The target was the ribonuclease P protein component from the Parcubacteria group.

Target sequence: MLAKKYRLPVHKIFKIRGRTSGNNYFSVKITGNTLGFNRFGAVIGAKVSKKAVVRNKLRRLIFNTVRQNYKNMESPSGLDVLIIMKPAAVNLSEQEIKNLIIGALQRYVQ

Starting nanobody, numbered sequentially along the chain: EVQLVESGGGLVQPGGSLRLSCAASGRTLSSGVIAWFRQAPGQEREFVAGIHFLEKKTLYADSVRGRFTNSRDNSKNTLYLQMNSLRAEDTAVYYCAADPFGPSNRMSDESQYLYWGQGTLVTVSS

Modelled complex:
Amino acid sequence: MLAKKYRLPVHKIFKIRGRTSGNNYFSVKITGNTLGFNRFGAVIGAKVSKKAVVRNKLRRLIFNTVRQNYKNMESPSGLDVLIIMKPAAVNLSEQEIKNLIIGALQRYVQ
Amino acid sequence: EVQLVESGGGLVQPGGSLRLSCAASGRTLSSGVIAWFRQAPGQEREFVAGIHFLEKKTLYADSVRGRFTNSRDNSKNTLYLQMNSLRAEDTAVYYCAADPFGPSNRMSDESQYLYWGQGTLVTVSS
């Protein structure tokens, strides 16, 4: 599980105002921070699943994928990165979701 | 981090065929968009063909539709461009480009692509 230090606090999730990029399955919002490390948030809305247990499982999948595939969280120009799952992604396998998250990390976080 | 290496260019007569390859390191071909662009001497780089494997969408420039075909070999992490019925105006350096997260509705937009190969020259001449 991604360490709490590297997760966006809940109050920041609703305030993040940055460039939005995305595809049919995920949107990504990115803004700079002054912390010297990257932080990640994950939003899975009710349109993806009405069941909280499913949404929490998907959130854990996203955070574990970040932890397993991006070890250098320290960055002089740190980023706050919000990953937003769209309803179409519910039809993807876990591996397809992981691959998309890895792609987002390659594209925006390096 | 991701490297793209094109191969398969060469000299061919009009009406001939060539198959270009784009070998990718990493996972670029599994979740994003990958495309071919070309640049003829004195011309701007133009889109040729693109594919988004996860969204299952393909796009071809009008000038190559019906003659060129994109395909992928996932086991070799390789994109292919089969070029048939080649014409003199197809003469160009062909570039492979990839974006690991890009949407399928911007495949022809050169600015979308994060990774680019070095290019392979195709000359169609009698």

All structures and binding effects described here were predicted by computation, not measured.

## Mutant 1

With L54→V and F101→L, predicted binding came out far weaker than for the parent sequence, and the complex could not be modelled reliably. In CDR2, L54 had rested against target Y25, E96 and L100. In CDR3, F101 had lain between the target's strand residues G22, F26 and V28 and its helix around A104 and Y108. Both replacements shrank a hydrophobic side chain, probably leaving gaps, and neither was kept.

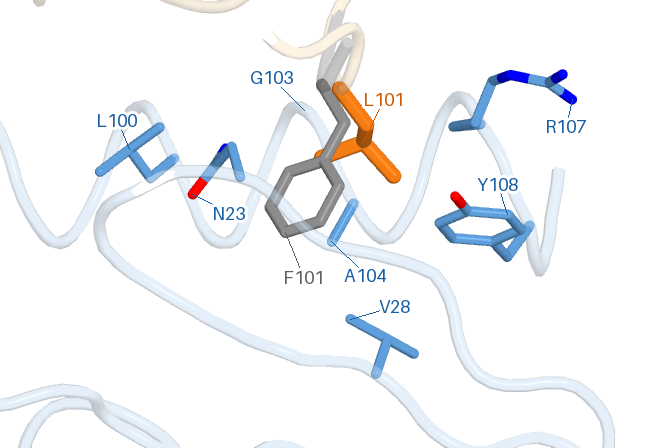
F101→L overlaid on the parent pose, with the old side chain gray, the new one orange and target residues, including V28, A104 and Y108, blue. Throughout, dashed lines are the polar contacts of just the one model drawn; a bond that most other predictions lack is treated as absent in the text.

## Mutant 2

Predicted affinity after Q112→I and Y115→F improved. These CDR3 positions only grazed target R107 and Q106, respectively, before and after, so their own contacts did not explain the gain. Elsewhere, binder T28 gained a backbone hydrogen bond to target Q106 and binder E55 a hydrogen bond to target Y25, suggesting a small repositioning. This mutant became the parent sequence.

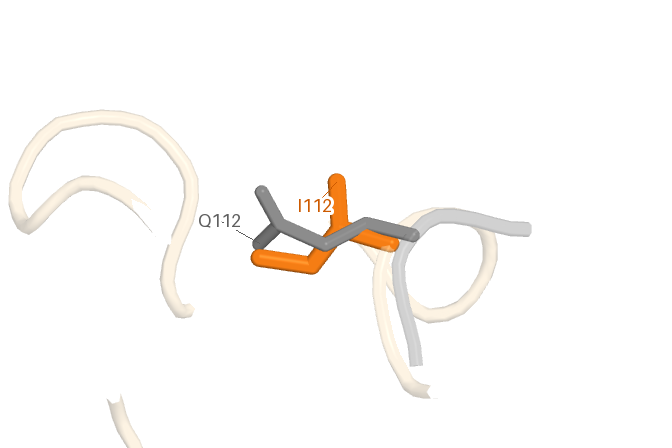
Q112→I, with no target residue close enough to be drawn.

## Mutant 3

Relative to the parent sequence, S31→N, P100→L and P103→Y made the predicted interaction far weaker, with no dependable pose. S31 in CDR1 had hydrogen-bonded to the backbone of target N99. In CDR3, P100 had touched target G103, Q106 and R107, and P103 had touched target N23. Larger side chains or a loop loosened by losing prolines could have been responsible.

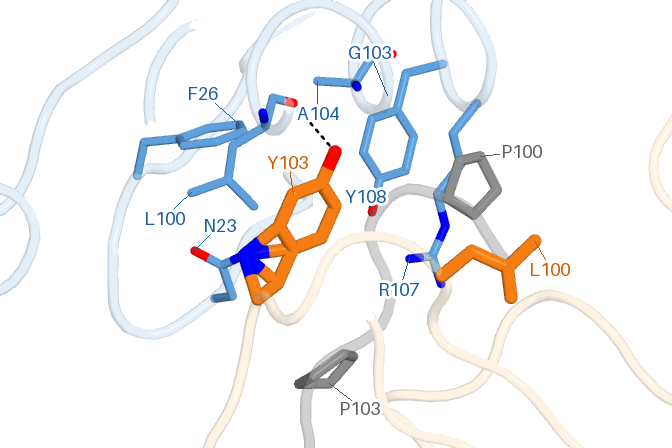
P103→Y and P100→L near target N23, G103 and R107.

## Mutant 4

For S31→I alone, the prediction was a large drop in binding, and the nanobody could not be placed with confidence. The small serine had sat against target N99 and L100. Isoleucine removed its hydrogen bond and added considerable bulk, perhaps more than fitted so close to the helix.

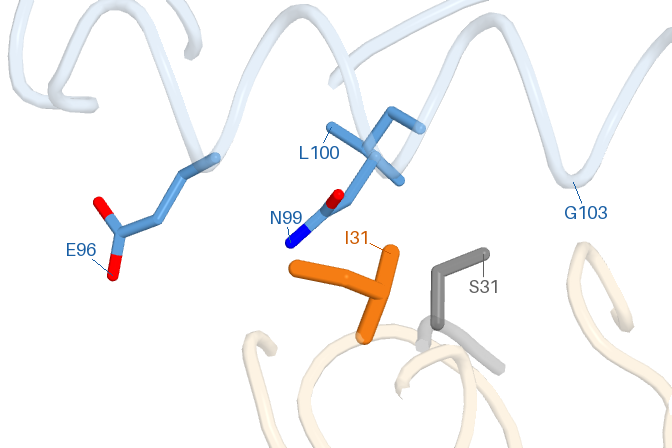
S31→I beside target E96, N99 and L100.

## Mutant 5

With S31→V, F53→L and P100→F, predicted binding came out far stronger than for the parent sequence. V31 gave up serine's hydrogen bond but still met target N99 and L100, suggesting that isoleucine's size had been the problem. Position 53 in CDR2 had no lasting target contact either way, and F100 only brushed the helix that proline had pressed against.

Meanwhile, binder R27 gained hydrogen bonds to target Q106 and the N99 backbone, plus contact with I102, while the new bonds from T28 and E55 disappeared. No single replacement could be credited, and all three were carried forward.

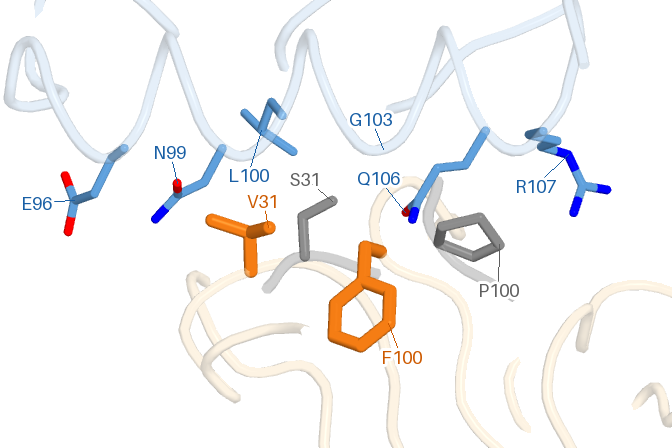
S31→V and P100→F along target N99, L100, G103 and Q106.

## Mutant 6

Predicted affinity after D99→E, F101→I and L114→N was greatly reduced, and no credible complex emerged. In the parent's CDR3, D99 formed a salt bridge with target R107, F101 filled the space between strands and helix, and L114 leaned on target Q106. Glutamate kept the charge but lengthened its reach, isoleucine lacked the ring, and asparagine was polar. Any of these could have mattered.

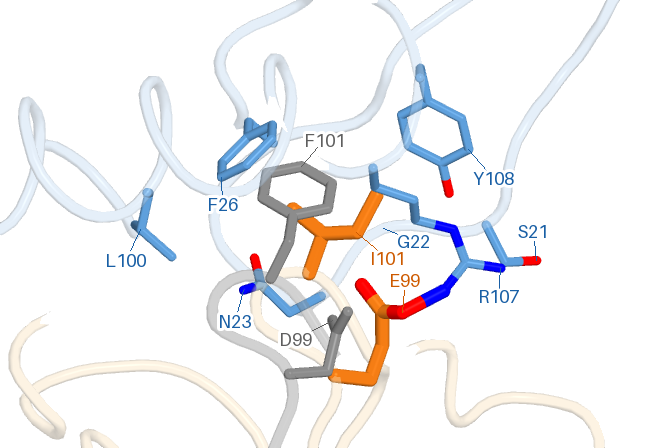
F101→I and D99→E near target F26, R107 and Y108.

## Mutant 7

Relative to the parent sequence, R27→K, L54→R and F101→Y made the modelled interaction much weaker, leaving the pose uncertain. Lysine offered fewer hydrogen-bonding options than R27 in CDR1 had for target N99 and Q106. Arginine put a charge where L54 had met target Y25, L92 and L100, and tyrosine added a hydroxyl to a largely nonpolar site. Their effects could not be separated.

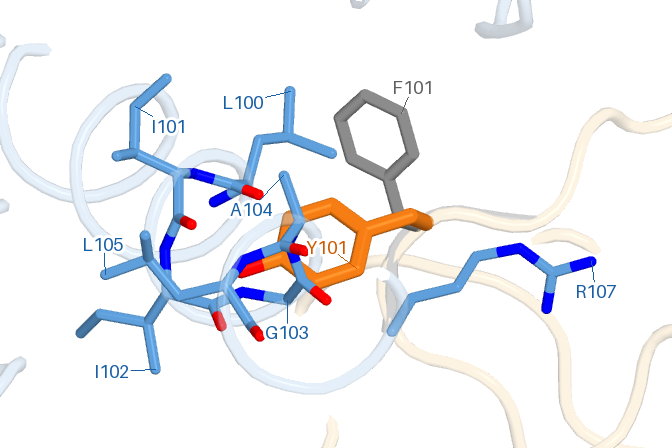
F101→Y overlaid on the parent pose, near target L100, G103 and A104.

## Mutant 8

For F100→D and F101→S, predicted binding fell sharply, and no trustworthy pose was found. Binder F100 had only skimmed the helix, whereas F101 had reached target F26, V28, A104 and Y108. Serine would have left that hydrophobic space mostly empty, a plausible cause, although the new charge next door may have contributed.

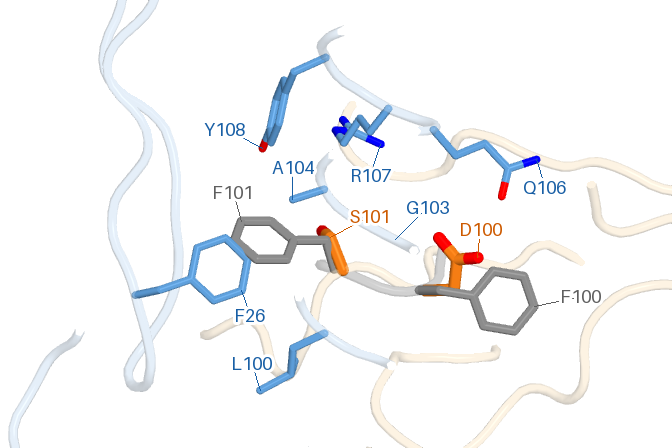
F101→S and F100→D near target F26, A104 and Y108.

## Mutant 9

With R27→L, predicted binding came out far weaker than for the parent sequence. Arginine had lain across target I102 and hydrogen-bonded to Q106 and the N99 backbone, whereas leucine made no sustained contact. This lone replacement suggested that the position needed both length and a hydrogen-bonding tip.

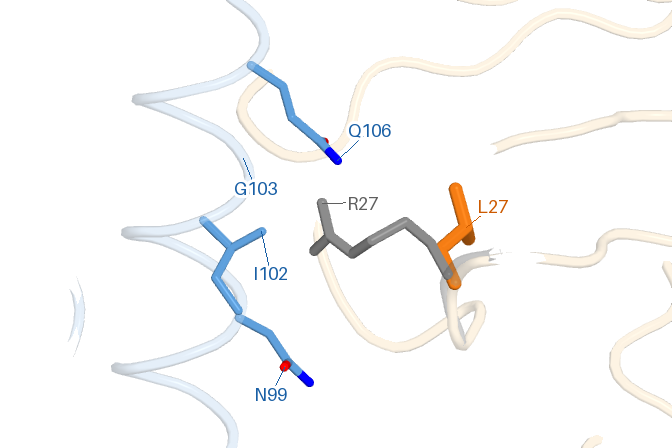
R27→L opposite target N99, I102 and Q106.

## Mutant 10

Predicted affinity after R27→N, E55→M and D99→Q was much reduced, with no reliable binding arrangement. Asparagine was probably too short to span target N99 to Q106 as R27 had, and neutral glutamine could not preserve D99's salt bridge to target R107. E55 in CDR2 had only lightly touched target N24 and Y25, making it a less obvious suspect.

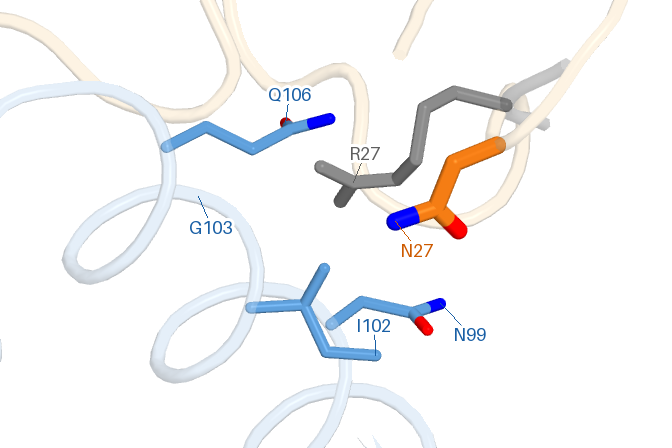
R27→N overlaid on the parent pose, opposite target N99, I102 and Q106.

## Mutant 11

Relative to the parent sequence, H52→R made the predicted interaction stronger. This CDR2 histidine had grazed target Y25, and arginine made no persistent target contact, so the benefit appeared indirect. In CDR3, P103 shifted from target N23 to R107, and S104 began hydrogen-bonding to the backbone of target G22 through both its backbone and its side chain. R52 was carried forward.

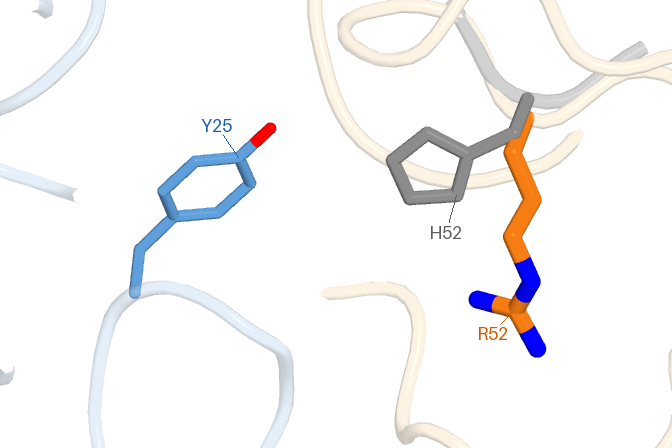
H52→R near target Y25.

## Mutant 12

For L54→D, predicted binding was sharply down, and the complex lost any well-defined pose. Leucine had covered target Y25, L92, E96 and L100. Aspartate likely paid for both placing a charge against nonpolar side chains and approaching the negative E96.

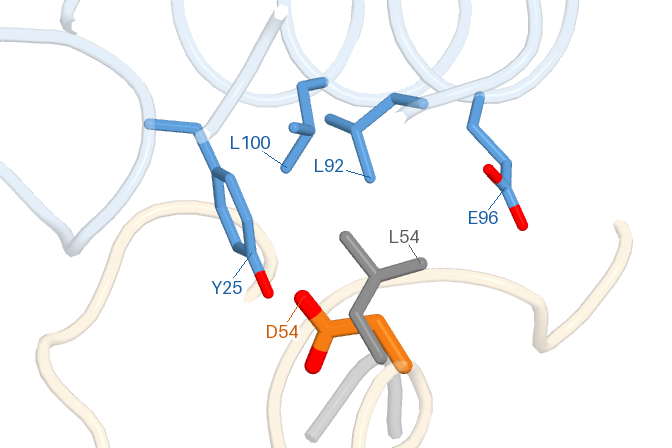
L54→D overlaid on the parent pose, among target Y25, L92, E96 and L100.

## Mutant 13

With V31→S and S104→N, predicted binding came out much weaker than for the parent sequence, without a convincing pose. V31 had nestled against target E96, N99 and L100, and S104 had bonded to the target's G22 backbone. Serine had been tolerated at position 31 earlier, which cast suspicion on the bulkier N104, though the surrounding sequence had since changed.

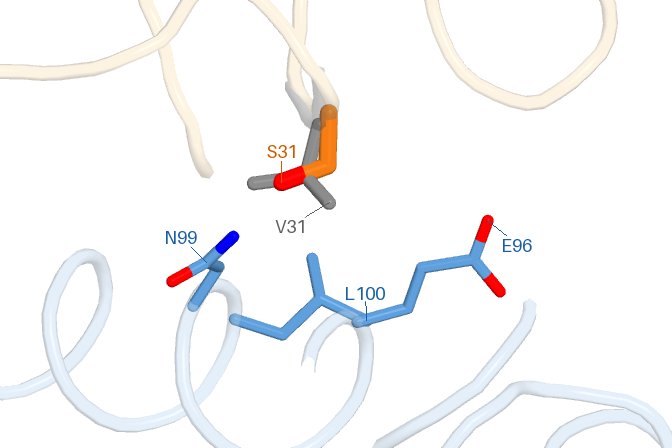
V31→S overlaid on the parent pose, beside target E96, N99 and L100.

## Mutant 14

Predicted affinity after G102→E and I112→G was greatly reduced. In CDR3, glutamate only brushed target G22 and N23, much as glycine had brushed N23, and G112 retained the backbone hydrogen bond to target R107. However, binder S104 lost its bonds to target G22. Moving a flexible glycine from one position to another may have reshaped the loop.

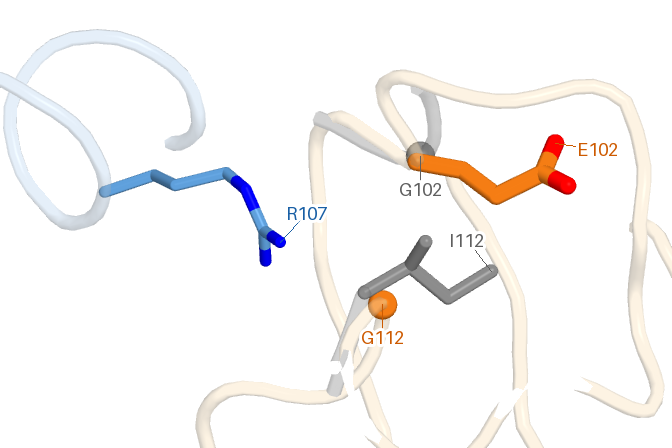
I112→G and G102→E, with target R107.

## Mutant 15

Relative to the parent sequence, P103→V made the predicted interaction weaker. Valine still touched target R107, but binder S104 lost its side-chain bond to target G22, and binder S111 its backbone bond to R107. Binder L114 also moved from target Q106 to R107. Proline's rigidity had probably helped hold its neighbors in place.

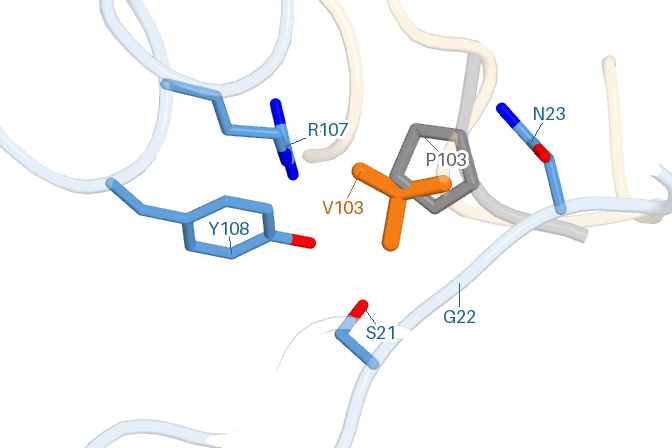
P103→V near target G22, N23 and R107.

## Mutant 16

For R27→K, G102→R and L114→I, predicted binding dropped steeply, and no pose could be trusted. Lysine may not have reproduced R27's bonds to target N99 and Q106, and isoleucine changed the shape that had met Q106. Arginine at position 102 added bulk beside target N23 and positive charge near R107. None was tested alone.

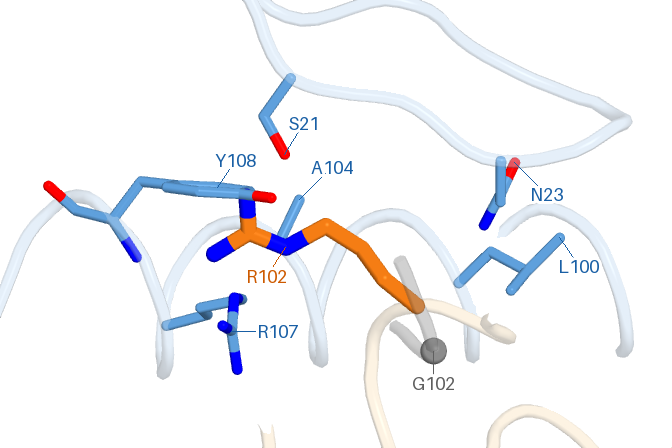
G102→R overlaid on the parent pose, near target N23, R107 and Y108.

## Mutant 17

With D99→R, predicted binding came out far weaker than for the parent sequence, and the pose became unreliable. Aspartate had sat against target R107 in a salt bridge. Reversing the charge presumably turned attraction into repulsion, while also crowding the site.

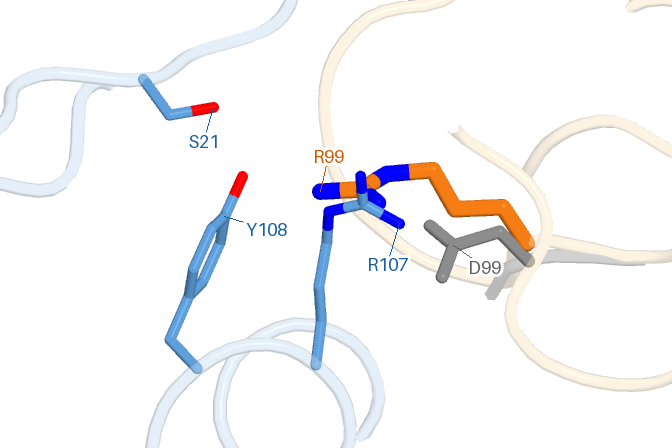
D99→R overlaid on the parent pose, near target R107 and Y108.

## Mutant 18

Predicted affinity after P103→D was reduced. Despite its complementary charge, aspartate left proline's partner, target R107, and merely grazed target G22. Binder S104 lost its bonds to G22, and binder D99 fitted less closely against R107. As with valine, an altered loop shape was a likely explanation.

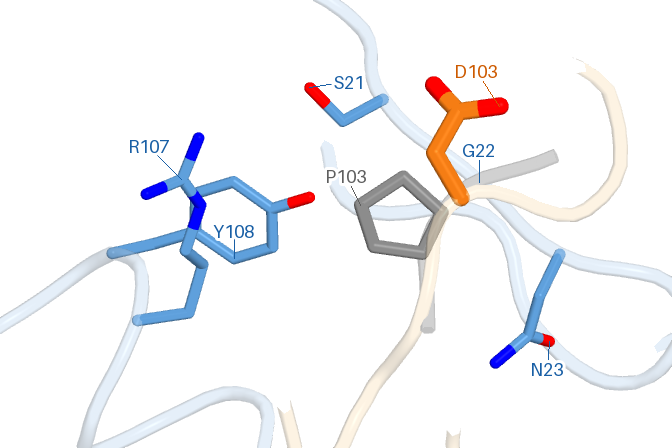
P103→D near target G22, N23 and R107.

## What the predictions favored

The best design overall was mutant 11, carrying S31→V, H52→R, F53→L, P100→F, Q112→I and Y115→F. It had a confidently modelled interface and was predicted to bind far more strongly than the starting nanobody.

Final sequence: EVQLVESGGGLVQPGGSLRLSCAASGRTLSVGVIAWFRQAPGQEREFVAGIRLLEKKTLYADSVRGRFTNSRDNSKNTLYLQMNSLRAEDTAVYYCAADFFGPSNRMSDESIYLFWGQGTLVTVSS

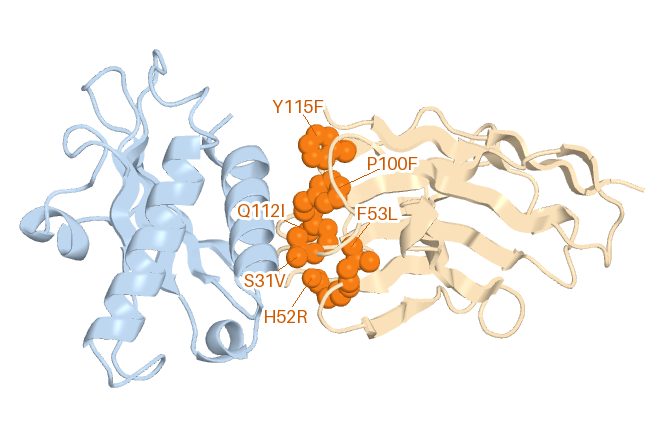
The final complex, with the target pale blue, the binder pale orange and side chains that differ from the start as orange spheres.

Along the target's helix, the predictions favored a long hydrogen-bond donor, binder R27, reaching N99 and Q106, and an acidic residue, binder D99, paired with R107. They also favored a compact side chain at binder position 31, where valine was accommodated and isoleucine was not.

The target's nonpolar surfaces suited binder L54, against Y25, L92 and L100, and binder F101, between strands and helix. Every mutant that altered F101 fared much worse, although it was never changed alone. At the target's G22, the models favored bonding from binder S104, apparently supported by the rigid P103. The retained replacements seemed to work largely by repositioning other residues, so positions with little direct contact also mattered.

The predictions argued against a short nonpolar residue at binder position 27, bulk at 31, negative charge at 54, positive charge at 99, and giving up either the phenylalanine at 101 or the proline at 103.